Client: The target is the GOLD domain of mouse transmembrane emp24 domain-containing protein 11.

Target sequence: EKCIIEDIPSDTLITGTFKVQQWDIVRHDFLESAPGLGMFVTVTTYNDEVLLSKLYGAQGTFYFTSHSSGEHIICLESNSTQFVSFGGSKLRIHLDIRV

Starting nanobody: QVQLQESGGGLVQPGGSLRLSCAASGFTISDADMSWVRQAPGEGREWVSYITDDGSLLYYARSVKGRFTIARDNVKNTLYLLMDSLKSDDTAVYYCARIEDDPDGTHPKVHWGQGTQVTVSS

Predicted complex (target, then binder):
Amino acid sequence: EKCIIEDIPSDTLITGTFKVQQWDIVRHDFLESAPGLGMFVTVTTYNDEVLLSKLYGAQGTFYFTSHSSGEHIICLESNSTQFVSFGGSKLRIHLDIRV
Amino acid sequence: QVQLQESGGGLVQPGGSLRLSCAASGFTISDADMSWVRQAPGEGREWVSYITDDGSLLYYARSVKGRFTIARDNVKNTLYLLMDSLKSDDTAVYYCARIEDDPDGTHPKVHWGQGTQVTVSS
Repeated sequence: EKCIIEDIPSDTLITGTFKVQQWDIVRHDFLESAPGLGMFVTVTTYNDEVLLSKLYGAQGTFYFTSHSSGEHIICLESNSTQFVSFGGSKLRIHLDIRV
Repeated sequence: QVQLQESGGGLVQPGGSLRLSCAASGFTISDADMSWVRQAPGEGREWVSYITDDGSLLYYARSVKGRFTIARDNVKNTLYLLMDSLKSDDTAVYYCARIEDDPDGTHPKVHWGQGTQVTVSS
């Protein structure tokens, strides 16, 4: 799980892109996809307002618009522990957030 | 009109099990992402589990992983949460939620049920 706290001006569109890759120990490389691999993305304000709650696949783009200035909590959590293959699977997460 | 009716809550001892049901009307349950959300007294809401509309992706909060199972019955148009190995920390009101995507980046439209109380105490 990774949470980022951002202080965002009001009426601001935020976009984020992510990609999750799972290490394949047989190939000694990261795979682009795995069946069932996903990323749960939530965005909340300090007032408990939910701006986004969605389960995405292994890559995706999310976005939300702030309605007030202040701290926004952006959390990403992989469901990878449900689908980790034996052999010490590793994840590589690419995340890019733009304002 | 979209309606969600939760049932199956109650009082249970630690280590016990419950099955929550969420009967949906006004939409076909397999056409929407669905979730279970809980709120303990004096705390914020916690997303407990999530299932995508086609069922291809599942999510569980770390606090419930391995103990809870989300499932649905498309014939009965009902979402379930099977809860095993219950702990006192699981005491909360549990809400069924239907998630509408908002591709324009505004607020998601979440349709909430009325909730069902689960109490785990010795």

Consultant: Every structure here is modelled, and every statement about binding is a prediction from that model, not a measurement.

Client: Numbering sequentially along each chain, what does editing the binder's proline 108 to glutamine do?

Consultant: Predicted binding is stronger. In CDR3, proline rests against the target's Leu51 and Leu52. Glutamine lies against Leu52 and Ser53 on the same strand and hydrogen-bonds to the Ser53 backbone, which proline cannot do. That bond probably helps, as may new contacts from binder Thr106 and His107 to target Leu13 and Thr65. This variant becomes the template for further edits.

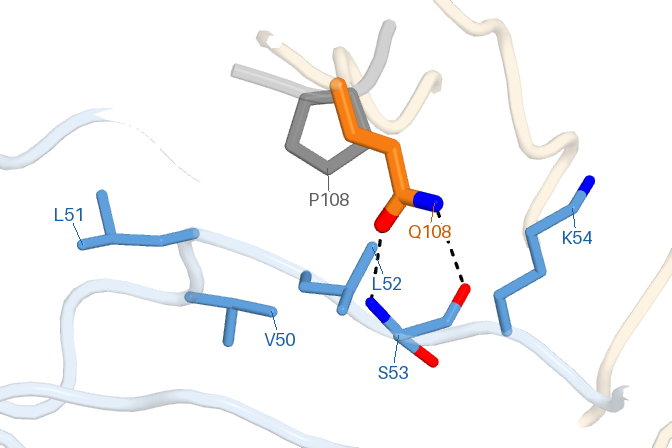
Proline 108 to glutamine near target Leu52 and Ser53, with the old side chain gray, the new one orange and target residues blue. Dashes in these pictures mark polar contacts in a single prediction; the discussion ignores those that don't recur across predictions.

Client: What about aspartate 101 to tyrosine with threonine 106 to histidine, both in CDR3?

Consultant: The pair reduces predicted binding, so the template stays. Tyr101 touches target Lys54 and bonds to the Ser53 backbone, but Lys54 loses its salt bridges to binder Asp101 and Asp33. His106 keeps threonine's contact with target Leu13 and adds Tyr63, while giving up the hydrogen bonds to Thr65. Leaving the lysine without an acidic partner is a plausible cost.

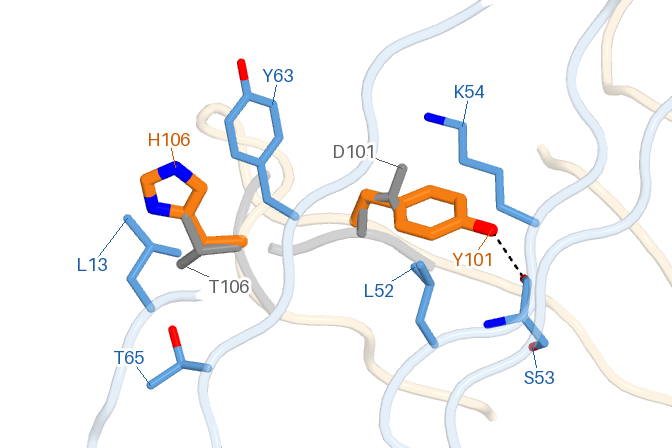
Aspartate 101 to tyrosine and threonine 106 to histidine, with target Leu13, Lys54, Tyr63 and Thr65.

Client: And threonine 106 to tyrosine alone?

Consultant: Predicted binding is essentially unchanged. Tyrosine retains the contact with target Leu13 and the backbone-to-backbone bond with Thr65. It reaches target Tyr63 but drops threonine's other bond to Thr65, so gains and losses may cancel. The template keeps threonine.

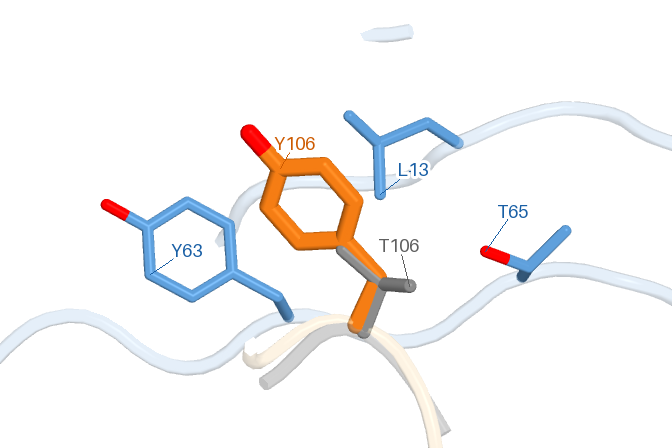
Threonine 106 to tyrosine beside target Leu13, Tyr63 and Thr65.

Client: How does threonine 106 to histidine fare by itself?

Consultant: It leaves predicted binding about the same and is not kept. Histidine makes the same trade as tyrosine, gaining target Tyr63 and keeping only the backbone pairing at Thr65. This points to Tyr101, at least alongside His106 on this template, as the liability in the earlier pair.

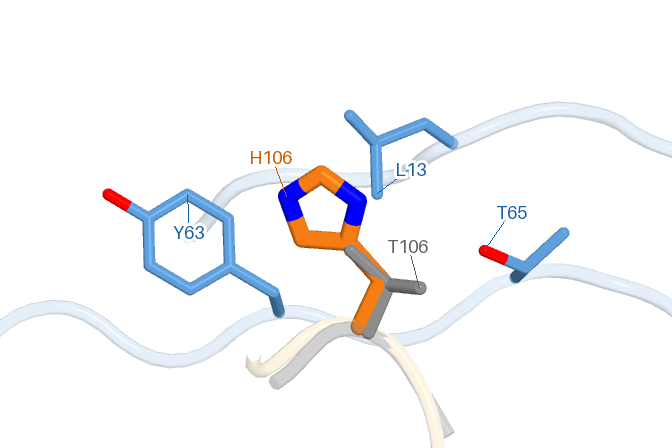
Threonine 106 to histidine beside target Leu13, Tyr63 and Thr65.

Client: Suppose a variant combines tyrosine 50 to methionine, leucine 58 to tyrosine, tyrosine 59 to lysine and threonine 106 to aspartate.

Consultant: Predicted binding is far weaker, and the variant is set aside. In the template's CDR2, Tyr50 and Tyr59 cover target Phe40 and Leu55, Tyr59 bonds to target Glu77, and the Leu58 backbone bonds to target Asn79. The variant cannot be placed reliably, so its contacts are unknown. Stripping aromatic rings from a hydrophobic patch is a likely cause, though no edit is isolated.

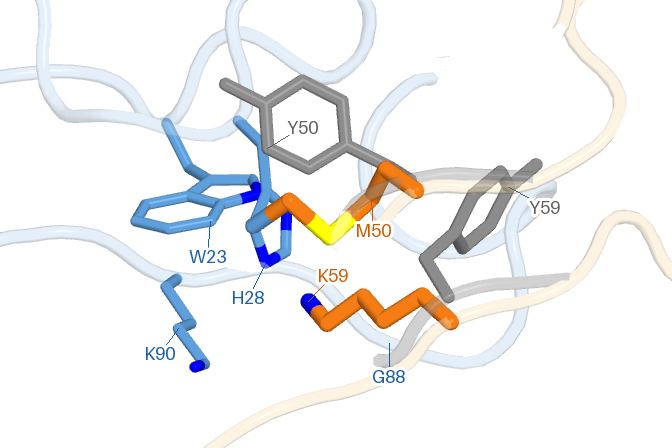
Tyrosine 59 to lysine and tyrosine 50 to methionine, with the old binder laid onto the new pose near target Trp23, His28 and Lys90.

Client: What happens with tyrosine 50 to glutamate, isoleucine 99 to leucine, glycine 105 to phenylalanine and histidine 107 to serine?

Consultant: They greatly reduce predicted binding, and the template stands. Before the edits, Ile99 and Gly105 only graze target Ser53 and Tyr63, while His107 leans on target Thr65. Afterwards there is no trustworthy arrangement to inspect. A charge replacing the ring beside target Phe40 and Leu55 could be costly, but the other edits may contribute.

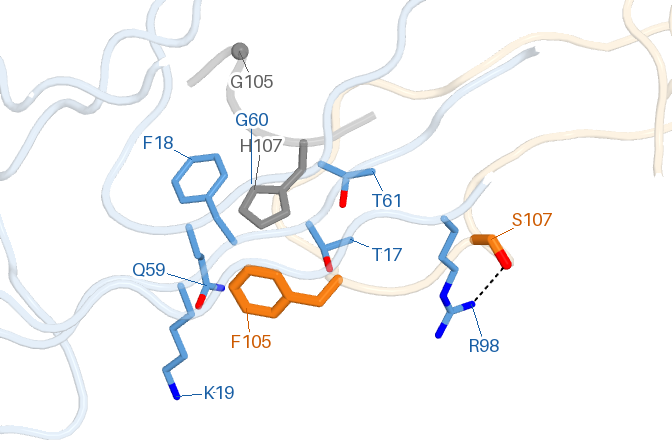
Glycine 105 to phenylalanine and histidine 107 to serine, with the old binder laid onto the new pose near target Thr17, Phe18, Lys19 and Gln59.

Client: How about glutamine 108 to leucine?

Consultant: Predicted binding holds level. Leucine spreads along the target strand from Val50 to Ser53, but its side chain cannot hydrogen-bond. Binder Tyr50 bonds to the target's Ser53 backbone instead, which, with the extra hydrophobic contact, may compensate. Glutamine stays in the template.

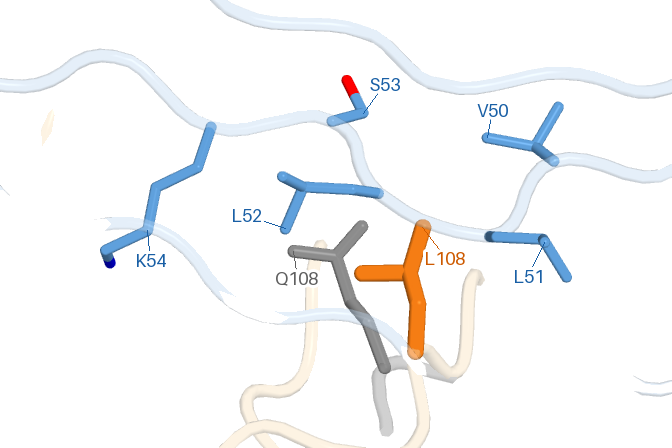
Glutamine 108 to leucine along target Val50, Leu51, Leu52 and Ser53.

Client: And isoleucine 29 to valine, aspartate 104 to serine, lysine 109 to threonine and valine 110 to leucine?

Consultant: This variant has weaker predicted binding and is dropped. Position 29 is in CDR1 and the others are in CDR3, and none touches the target consistently before or after. Elsewhere, binder Leu58 switches its backbone bond from target Asn79 to Thr81, hinting at an indirect effect, but the contacts give no clear explanation.

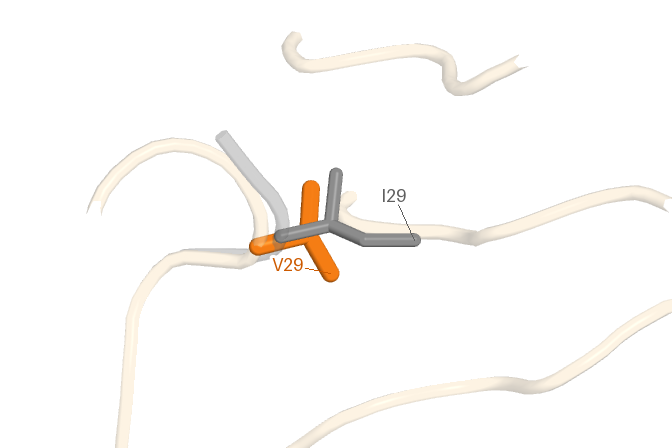
Isoleucine 29 to valine, with no target residue close enough to be drawn.

Client: What comes of leucine 58 to isoleucine, isoleucine 99 to glutamine, glycine 105 to alanine and valine 110 to isoleucine?

Consultant: Predicted binding is improved, and all four edits enter the template. Where Ile99 only skims target Ser53, Gln99 hydrogen-bonds to its backbone and side chain, and binder Gln108 gains a bond to that side chain too. Ile58 keeps the backbone bond to target Asn79, Ala105 has no lasting contact, and Ile110 just reaches Ser53. Target Lys54 loses binder Asp33 but remains paired with Asp101. Amides can both donate and accept hydrogen bonds, so the network around the serine is an appealing explanation, although the credit belongs to the set.

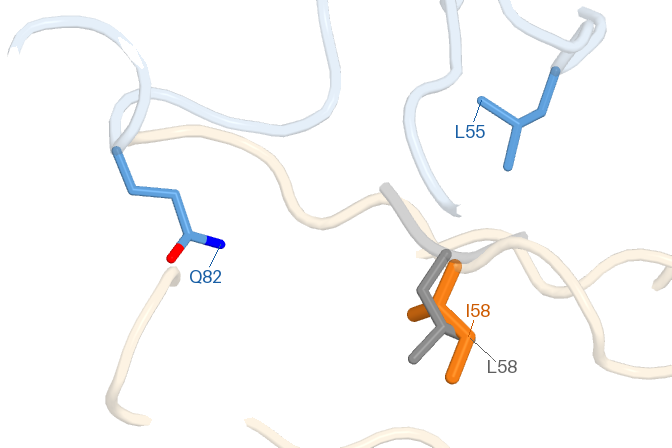
Leucine 58 to isoleucine, with target Leu55 and Gln82.

Client: What about threonine 52 to isoleucine with histidine 107 to phenylalanine?

Consultant: Together they weaken predicted binding, so neither is kept. In CDR2, Ile52 meets target Leu55 as threonine does, while Phe107 loses histidine's faint contact with target Leu51. Binder Gln108 exchanges its bonds to target Ser53 for one to the Leu52 backbone, and that disturbance may be the cost.

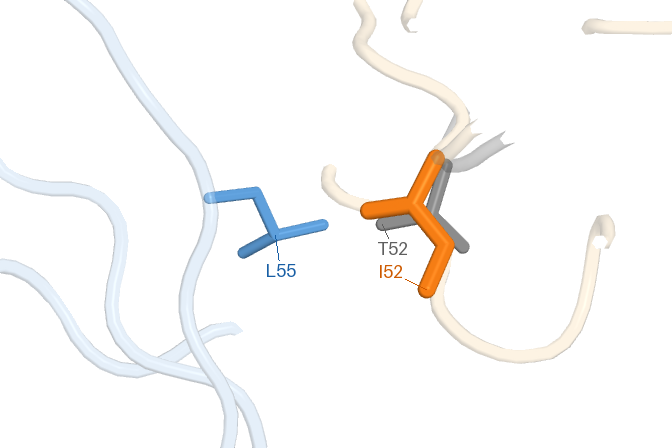
Threonine 52 to isoleucine beside target Leu55.

Client: And alanine 105 to glycine with glutamine 108 to arginine?

Consultant: There is no clear change in predicted binding, and the template remains. Gly105 brushes target Tyr63. Arg108 keeps the contact with target Leu52 and the bond to the Ser53 backbone, but loses the bond to the serine's side chain and brings a positive charge near Lys54. New bonds elsewhere, including binder Arg45 to the backbone of target Asp48, may offset this.

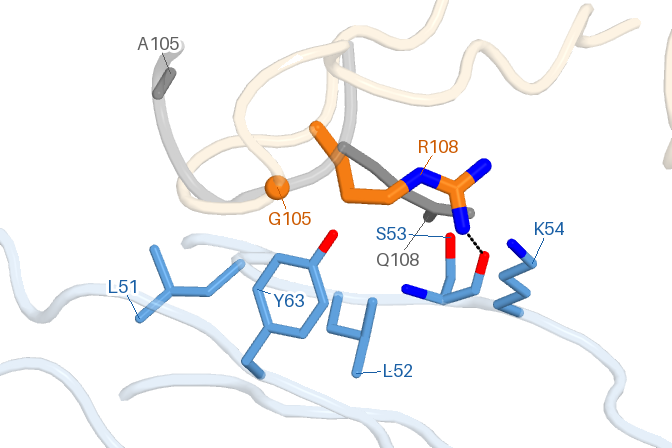
Glutamine 108 to arginine and alanine 105 to glycine, with target Leu52, Ser53, Lys54 and Tyr63.

Client: How does a variant do with isoleucine 58 to leucine, glutamine 99 to isoleucine, alanine 105 to glycine and isoleucine 110 to leucine?

Consultant: Its predicted binding is reduced, so it is not adopted. Target Ser53 loses its bonds from binder position 99, and its side chain loses the bond from Gln108. Leu110 now contacts target Val50, and binder Asp33 and Arg45 form salt bridges to target Lys54 and Asp48, apparently without making up the difference. This supports a role for the serine network, though again several edits move together.

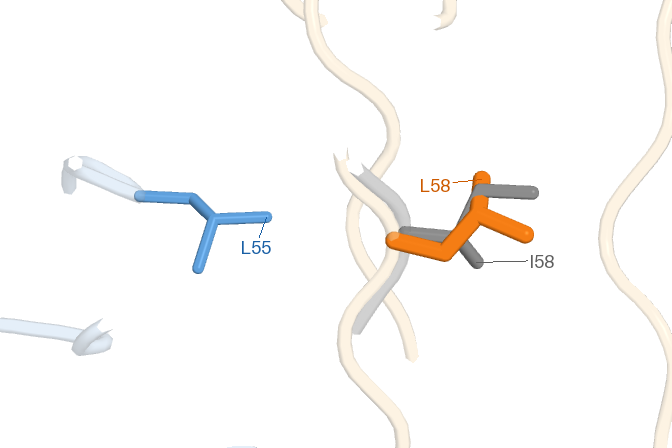
Isoleucine 58 to leucine, with target Leu55.

Client: What of tyrosine 50 to asparagine, glutamine 99 to serine, threonine 106 to alanine and glutamine 108 to arginine?

Consultant: Predicted binding is much weaker, and the template is retained. The binder shifts on the target. Asn50 still meets target Phe40 and Leu55 but loses Lys54, and the short Ser99 hardly reaches target Ser53. Arg108 turns from that serine to target Tyr63, while Ala106 settles against target Thr65 and bonds through its backbone to His67. Losing the ring and both glutamines plausibly loosens neighbouring anchors at once.

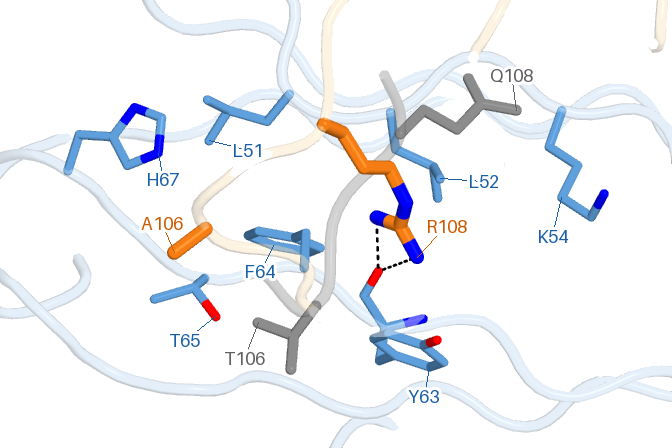
Glutamine 108 to arginine and threonine 106 to alanine, with target Leu52, Tyr63, Thr65 and His67.

Client: On the present template, what do aspartate 101 to tyrosine and threonine 106 to histidine do?

Consultant: Here they make predicted binding stronger, and both are kept. Tyr101 gives up aspartate's salt bridge to target Lys54, lies against Leu52 and bonds to the Tyr63 backbone. His106 replaces threonine's glancing contacts with fuller ones to target Leu13 and Tyr63. Binder Asp33 regains its salt bridge to Lys54.

The same pair reduces predicted binding on the earlier template, where that lysine ends up unpaired and Thr106 has hydrogen bonds to lose. The surrounding residues therefore seem to decide what these edits are worth.

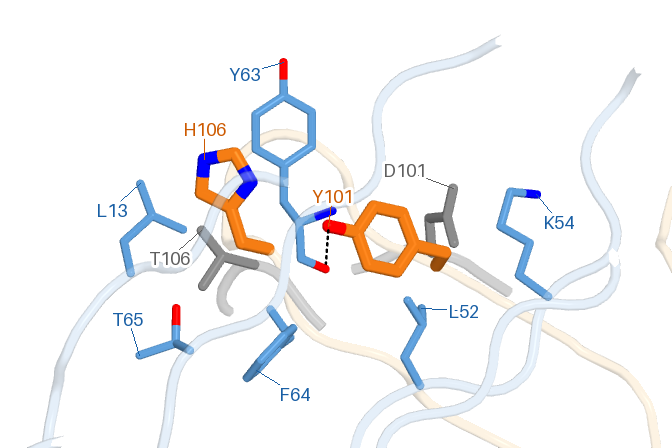
Aspartate 101 to tyrosine and threonine 106 to histidine, with target Leu13, Leu52, Lys54 and Tyr63.

Client: Which variant ranks highest overall?

Consultant: This last one. Its predicted binding is far stronger than the starting nanobody's, with moderate confidence in the modelled interface. It carries Ile58, Gln99, Tyr101, Ala105, His106, Gln108 and Ile110.

Its sequence is: QVQLQESGGGLVQPGGSLRLSCAASGFTISDADMSWVRQAPGEGREWVSYITDDGSLIYYARSVKGRFTIARDNVKNTLYLLMDSLKSDDTAVYYCARQEYDPDAHHQKIHWGQGTQVTVSS

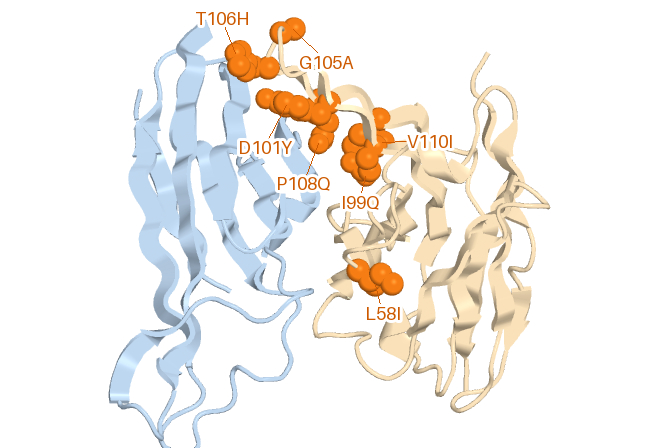
The whole final complex, with the target pale blue, the binder pale orange and side chains that differ from the start as orange spheres.

Client: So what does this target want from a binder?

Consultant: The predictions favor aromatic and hydrophobic cover for target Phe40 and Leu55, supplied by binder Trp47, Tyr50, Leu57 and Tyr59, with Tyr59 also bonding to target Glu77. In CDR3, they favor glutamines at 99 and 108 that hydrogen-bond to target Ser53, although 108 tolerates leucine or arginine in some settings. With that network present, Tyr101 and His106 together add ring contacts to target Leu52, Leu13 and Tyr63. An acid at binder position 33 or 101 appears useful for pairing with target Lys54.

They disfavor combinations that replace the CDR2 tyrosines, dismantle the bonds to target Ser53 or leave Lys54 without a salt bridge. Even edits at positions with no steady target contact can reduce predicted binding, so each is best judged on the template that will carry it.